# Design review: a minibinder against a Negativicutes cupin

The target was a cupin domain-containing protein from Negativicutes, and the sequence used may be one domain of it.

Target sequence: MIKRAGTFNEEIRPNMLGGKGEVKLMHLMEGGEFQGKGRLFSINTIKPGCSIGSHQHKGDVEAYYVLKGEATYYDNGERTILKPGDMAFTDNMQSHGIENEGTEDVEVLALILYA

Starting minibinder, 71 residues: QLTQEQQEFAELMLDMLQEVLEEHPDNEELQRLRQEFMREARQGLSRREQHQFLQRYHEILRDNFPDDYYV

Folding the sequences together gives this model.
Amino acid sequence: MIKRAGTFNEEIRPNMLGGKGEVKLMHLMEGGEFQGKGRLFSINTIKPGCSIGSHQHKGDVEAYYVLKGEATYYDNGERTILKPGDMAFTDNMQSHGIENEGTEDVEVLALILYA
Amino acid sequence: QLTQEQQEFAELMLDMLQEVLEEHPDNEELQRLRQEFMREARQGLSRREQHQFLQRYHEILRDNFPDDYYV
């Protein structure tokens, strides 16, 4: 099966986990396609001034791969900048948050797998 | 009789359920999920069964309590 550009389900989530503004999720995989092994494979768009608040992963893990823009990223509270081509991995029981403090859209490829 | 991994998952899942039920004490789906988990976890859950409980947990949050759902 091939999914063509422009056909993905999109949703907008405001104030994620105490964050600012909203985040758009474009779901690349959904439902049974994960075969019970994960719950997220998406491109997340974070506009200037928007964020996902810091949170802990419990029973799952997450990878963020930066496609576009520069993100302020909190790795267990440690602030750093992620640039296109960088990848951050949050293991089970670790915490992270992401924020766009720049002037361009941030796009990340996000994957959540159960631990 | 439970493996260490099974015991750790049970503690984690019950802690997660306790935290969300403190915010939503009257939610019947979460209460039912906790009751079913407590019954089934006693016998040791396979990894696949553990993932099924996690999936059900996150589906309830996504559909009913978006402020508690993380991506």

The site combined strand residues of the target, including Arg13, Arg39, His55, Met93 and Tyr114, with loop residues such as Leu17, Lys58 and Gly59. The binder's first helix lay against Lys58 and Met93, its third helix against Gly59 and Tyr114, and its C-terminal tail reached toward Arg13, Arg39 and His55.

All structures and binding outcomes here were model predictions, and experiments might disagree. Each mutation was made on the best design so far, called the working design.

## The first helix

Leu12→Met made predicted binding essentially no different. The binder's Leu12 rested against target Lys58 and Met93. Methionine, longer and more flexible, kept both and reached Gly59, while binder Arg47 lost its hydrogen bond to the backbone of target Ala115. Either hydrophobic side chain appeared to suit the patch, and leucine stayed.

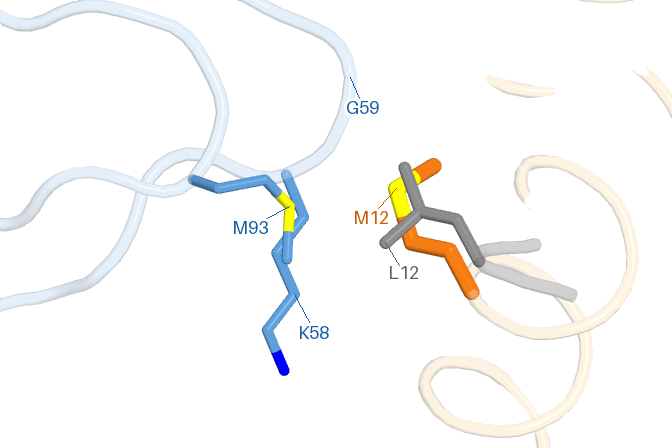
Leu12→Met, with the old side chain in gray, the new one in orange, and target Lys58, Gly59 and Met93 in blue. These views use one predicted model apiece and draw its polar contacts as dashes; the discussion ignores those that don't recur across predictions.

Glu23→Lys left modelled binding about unchanged and was not kept. Neither side chain made lasting contact with the target, which probably explained why reversing the charge mattered so little.

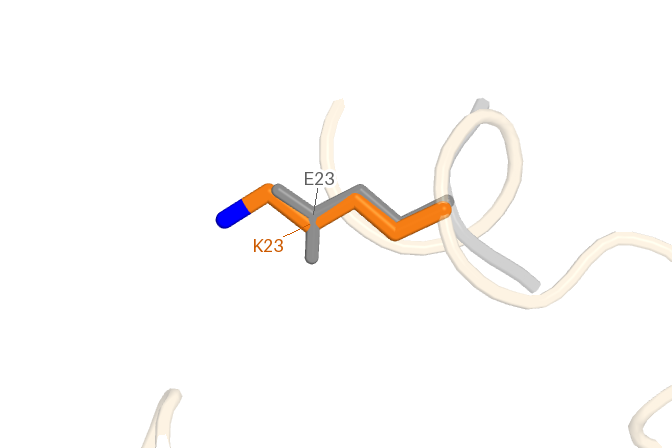
Glu23→Lys, with no target residue near enough to draw.

## The tail near target Leu17

Asp67→Ala was predicted to stabilize binding and entered the working design. Both residues only grazed target Leu17, so the contacts did not explain the gain. Removing a charged side chain may have changed the tail's preferred shape or made it easier to draw out of water.

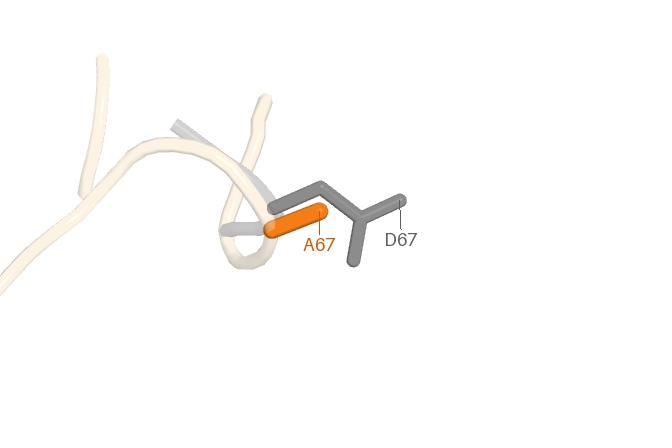
Asp67→Ala, with no target residue within drawing range.

## The first helix at target Lys58

Leu12→Met, repeated with Ala67 present, did nothing appreciable to computed binding. Methionine again added target Gly59 to the contacts with Lys58 and Met93. Covering more of this surface brought no evident benefit, and leucine remained.

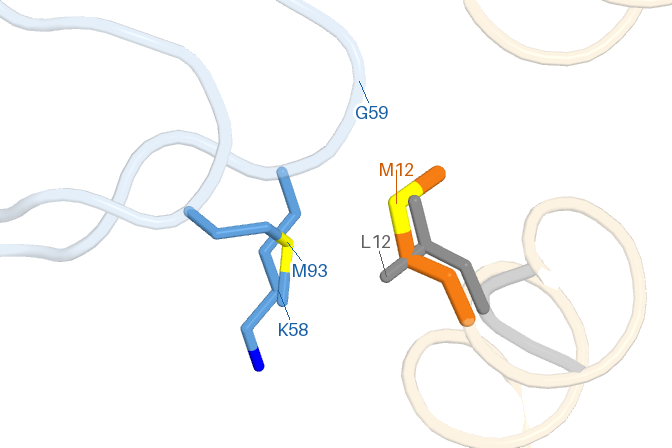
Leu12→Met beside target Lys58, Gly59 and Met93.

With Glu19→Tyr, the binder was expected to bind less strongly. Its Glu19 had formed a salt bridge with target Lys58, whereas tyrosine found no stable partner. The aromatic ring apparently offered nothing useful here, and the mutation was dropped.

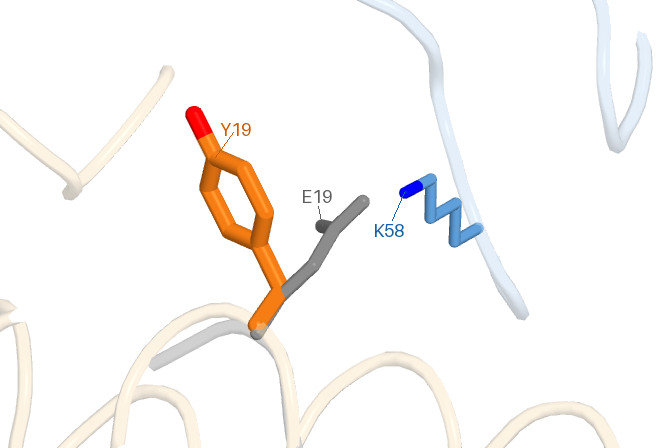
Glu19→Tyr near target Lys58.

Glu19→Val moved predicted binding downward, so glutamate stayed. Valine also gave up the salt bridge to target Lys58 without replacing it. The lost charge pair need not have been the cause, since a short, β-branched side chain is also less favorable in a helix.

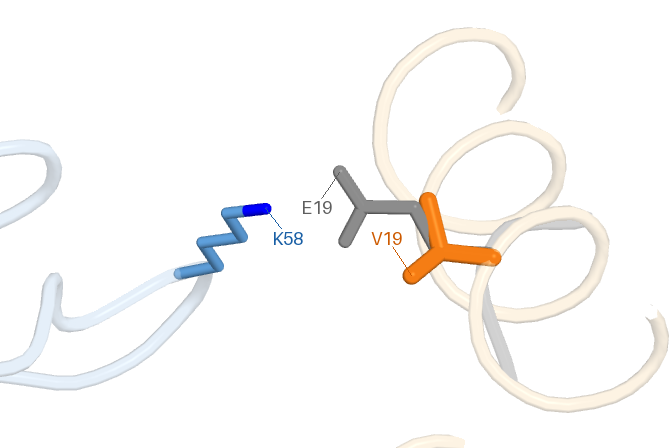
Glu19→Val near target Lys58.

## The tail at target Arg13 and Arg39

Tyr69→Asp made predicted binding much weaker and was set aside. The binder's tyrosine had lain against target Arg13, while aspartate made a backbone hydrogen bond to Arg13 and a salt bridge with Arg39.

That local chemistry looked favorable, but the whole binder shifted. Its Leu12 left target Lys58 and Met93, its Glu19 touched Lys58 without the salt bridge, and its Met16 gained contact with Gly59 and Met93. The rearrangement probably cost more than the new charge pair supplied.

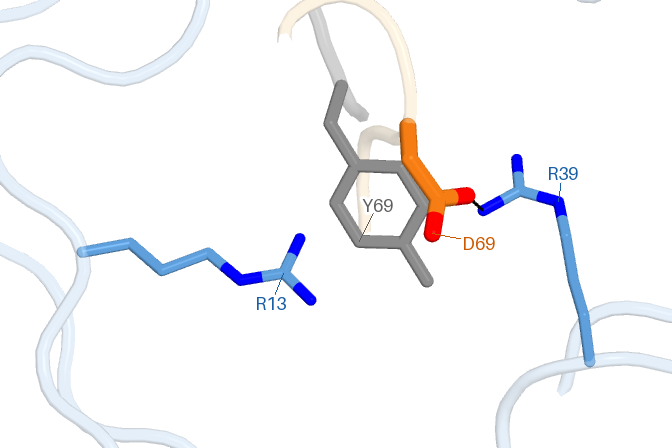
Tyr69→Asp with target Arg13 and Arg39.

## The third helix at target Tyr114

Gln55→Ser left computed binding much as it was and was not adopted. Serine still lay against target Tyr114, suggesting that this contact did not need glutamine's length.

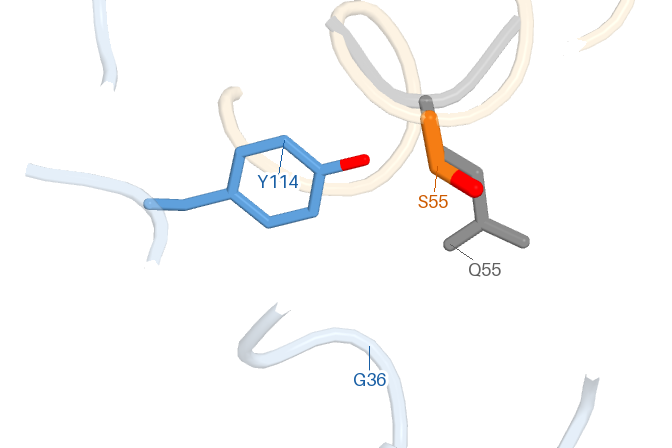
Gln55→Ser with target Gly36 and Tyr114.

Gln55→Asp was neutral for predicted binding. Aspartate stayed against target Tyr114 and added a hydrogen bond to it. In the tail, binder Pro66 replaced Tyr69 against target Arg13, and Ala67 formed a backbone-to-backbone hydrogen bond with target Leu17. The new bonds may only have repaid the cost of shedding water, and Gln55 was retained.

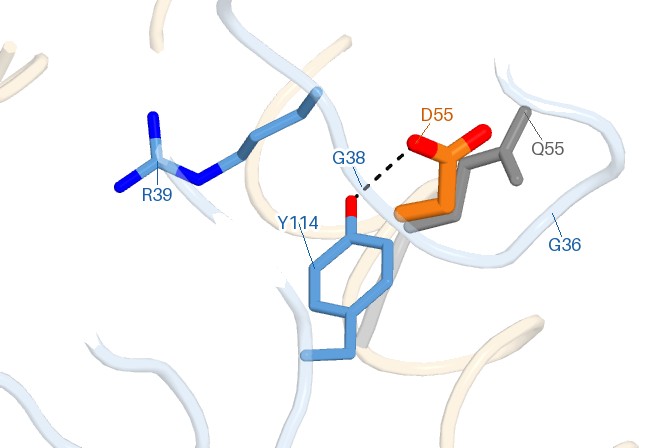
Gln55→Asp with target Gly36, Gly38, Arg39 and Tyr114.

## The tail at target His55

Tyr70→Pro enhanced modelled binding and joined the working design. The binder's tyrosine had touched target Leu17, Arg39, His55, His57 and Asp60, with hydrogen bonds to Asp60 and the Lys58 backbone. Proline kept only the His55 contact and the hydrogen bond from its own backbone to Arg39.

Nearby, binder Pro66 settled against target Arg13, Ala67 bonded backbone to backbone with Leu17, and Tyr69 moved from Arg13 to Arg39. Proline restricts backbone rotation, so a better-organized tail may have outweighed the tyrosine's many contacts.

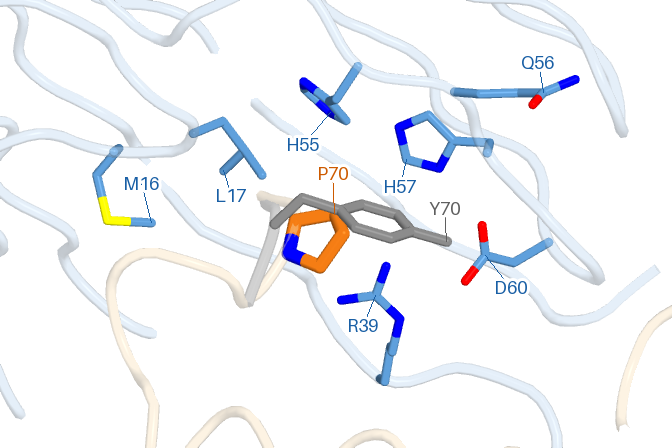
Tyr70→Pro among target Met16, Leu17, Arg39, His55, His57 and Asp60.

## The third helix at target Gly59 and Tyr114

With Leu54→Trp, the binder was predicted to bind far less strongly, and leucine stayed. Leu54 had fitted against target Gly59 and Tyr114, whereas tryptophan lay against Lys58 and Gly59. Binder Tyr57 and His58 gained contacts around target Lys58 and Asp60, but Leu12 lost its contact with Lys58, Glu19 its salt bridge, and Arg47 its bond to Ala115. The large indole ring probably kept the helices from seating as before.

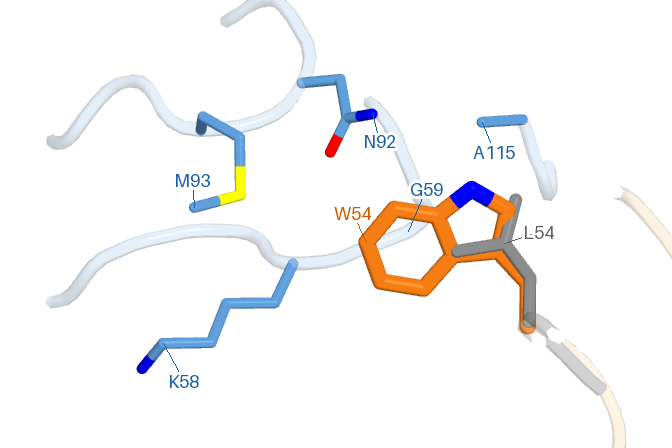
Leu54→Trp, with the old binder laid onto the new pose, near target Lys58, Gly59, Asn92, Met93 and Ala115.

Gln55→Ser, now with Pro70 present, moved predicted binding in neither direction and was not kept. Contact with target Tyr114 persisted. Binder Arg47 lost its hydrogen bond to the target Ala115 backbone, which suggested that this bond contributed little.

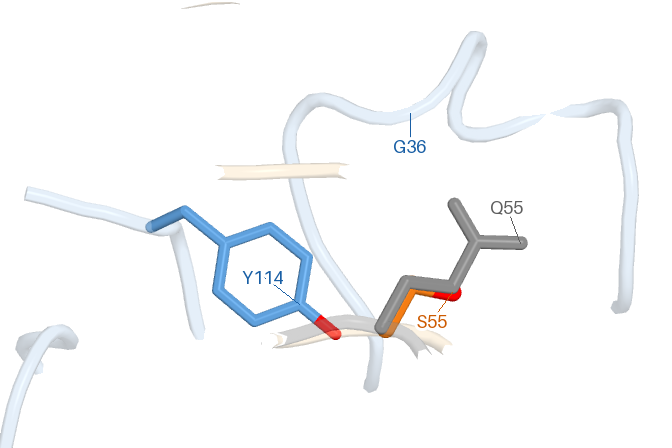
Gln55→Ser beside target Gly36 and Tyr114.

## The tail along target Arg13 to Leu17

Ala67→Leu made computed binding weaker and was discarded. Leucine preserved the backbone hydrogen bond with target Leu17 and added contact with Pro14. The contacts did not account for the decline.

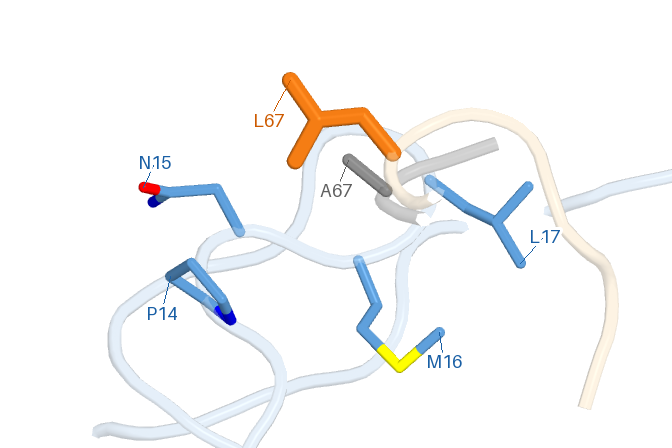
Ala67→Leu with target Pro14, Asn15, Met16 and Leu17.

Ala67→Asp, a return to the starting residue, weakened predicted binding, so alanine remained. The backbone bond with target Leu17 survived, while binder Arg47 lost its bond to Ala115. That loss had been tolerated in other designs, so the likelier cause was aspartate itself, a charge with no complementary partner on this loop.

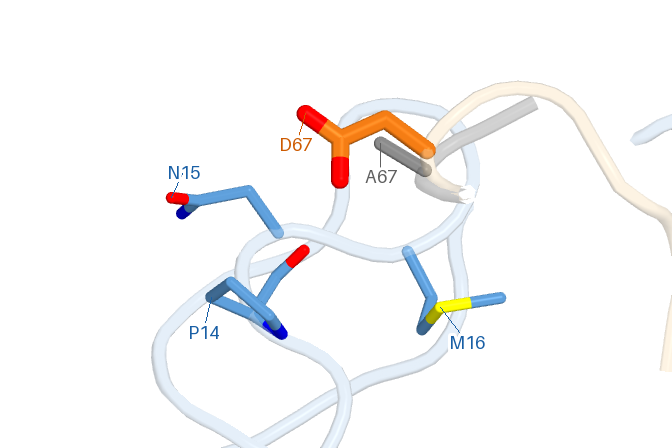
Ala67→Asp with target Pro14, Asn15 and Met16.

Tyr69→Asp, now beside Pro70, was predicted to stabilize binding and became part of the working design. In place of tyrosine's contact with target Arg39, aspartate formed salt bridges with both Arg13 and Arg39, plus a backbone hydrogen bond to Arg13. Binder Val71 lost contact with target Met16, but the first helix kept its contacts.

Only Pro70 distinguished this design from the earlier, much poorer Asp69 design. Proline plausibly positioned the carboxylate between the arginines without displacing the rest of the binder.

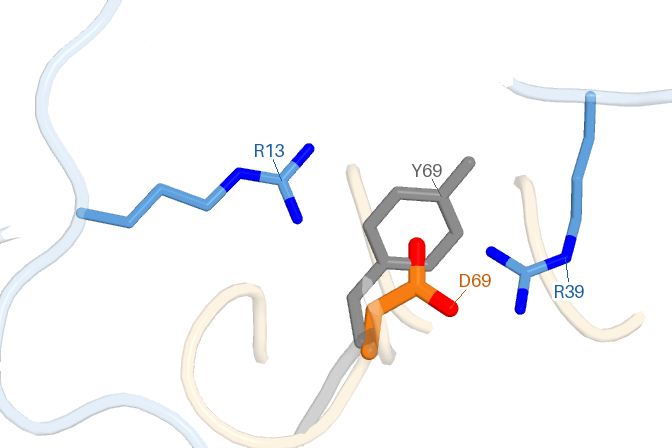
Tyr69→Asp beside target Arg13 and Arg39.

Ala67→Trp did nothing appreciable to modelled binding and was not adopted. The backbone bond with target Leu17 held, and the ring gained no lasting contact. Size alone therefore seemed a poor explanation for leucine's result, although tryptophan was tested with Asp69 present and leucine was not.

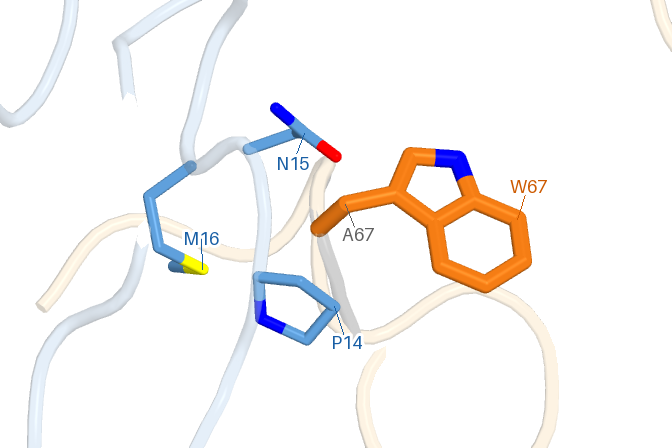
Ala67→Trp with target Pro14, Asn15 and Met16.

## The first helix opposite target Lys58

With Glu19→Lys, the binder was expected to bind about as strongly, and glutamate stayed. The salt bridge gave way to a positive charge close to target Lys58, so the bridge appeared dispensable. The penalties for tyrosine and valine may instead have reflected a preference for long, flexible, charged residues that sit comfortably in a helix.

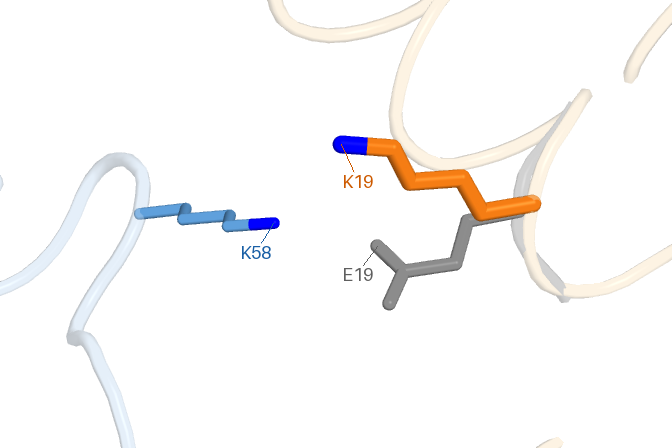
Glu19→Lys near target Lys58.

## The whole interface

The best design carried Asp67→Ala + Tyr69→Asp + Tyr70→Pro. Its predicted binding was far better than that of the starting design, and its interface was modelled with confidence.

Final sequence: QLTQEQQEFAELMLDMLQEVLEEHPDNEELQRLRQEFMREARQGLSRREQHQFLQRYHEILRDNFPADDPV

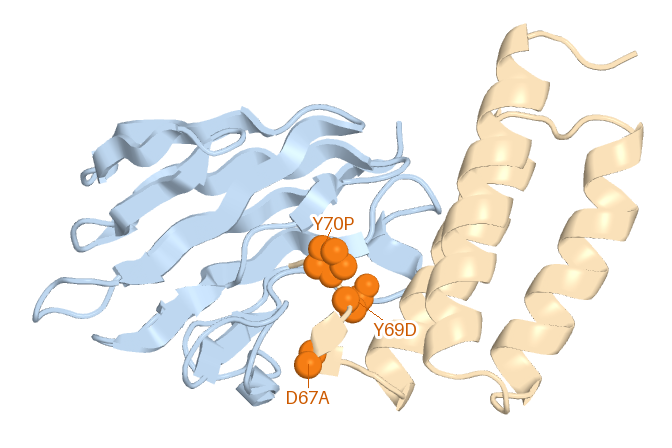
The final complex, with the target in pale blue, the binder in pale orange, and side chains that differ from the start as orange spheres.

All the predicted gains came from the tail. The predictions favored proline at binder position 70, against target His55, and with it aspartate at 69, pairing with Arg13 and Arg39. At 67, whose backbone bonded to target Leu17, they favored alanine over aspartate or leucine and tolerated tryptophan. Binder Pro66 lay against target Arg13, while Val71 touched Leu25 and Leu40 and bonded through its backbone to Tyr64; neither was varied.

On the helices, the predictions supported leucine at 54, against target Gly59 and Tyr114, and leucine or methionine at 12, against Lys58 and Met93. Position 19 accepted a long side chain of either charge, and 55 accepted each polar residue tried. Binder Met16, His51 and His58 also contacted the target but went untested. The predictions argued against tyrosine or valine at 19, and most strongly against tryptophan at 54 and aspartate at 69 while tyrosine still occupied 70.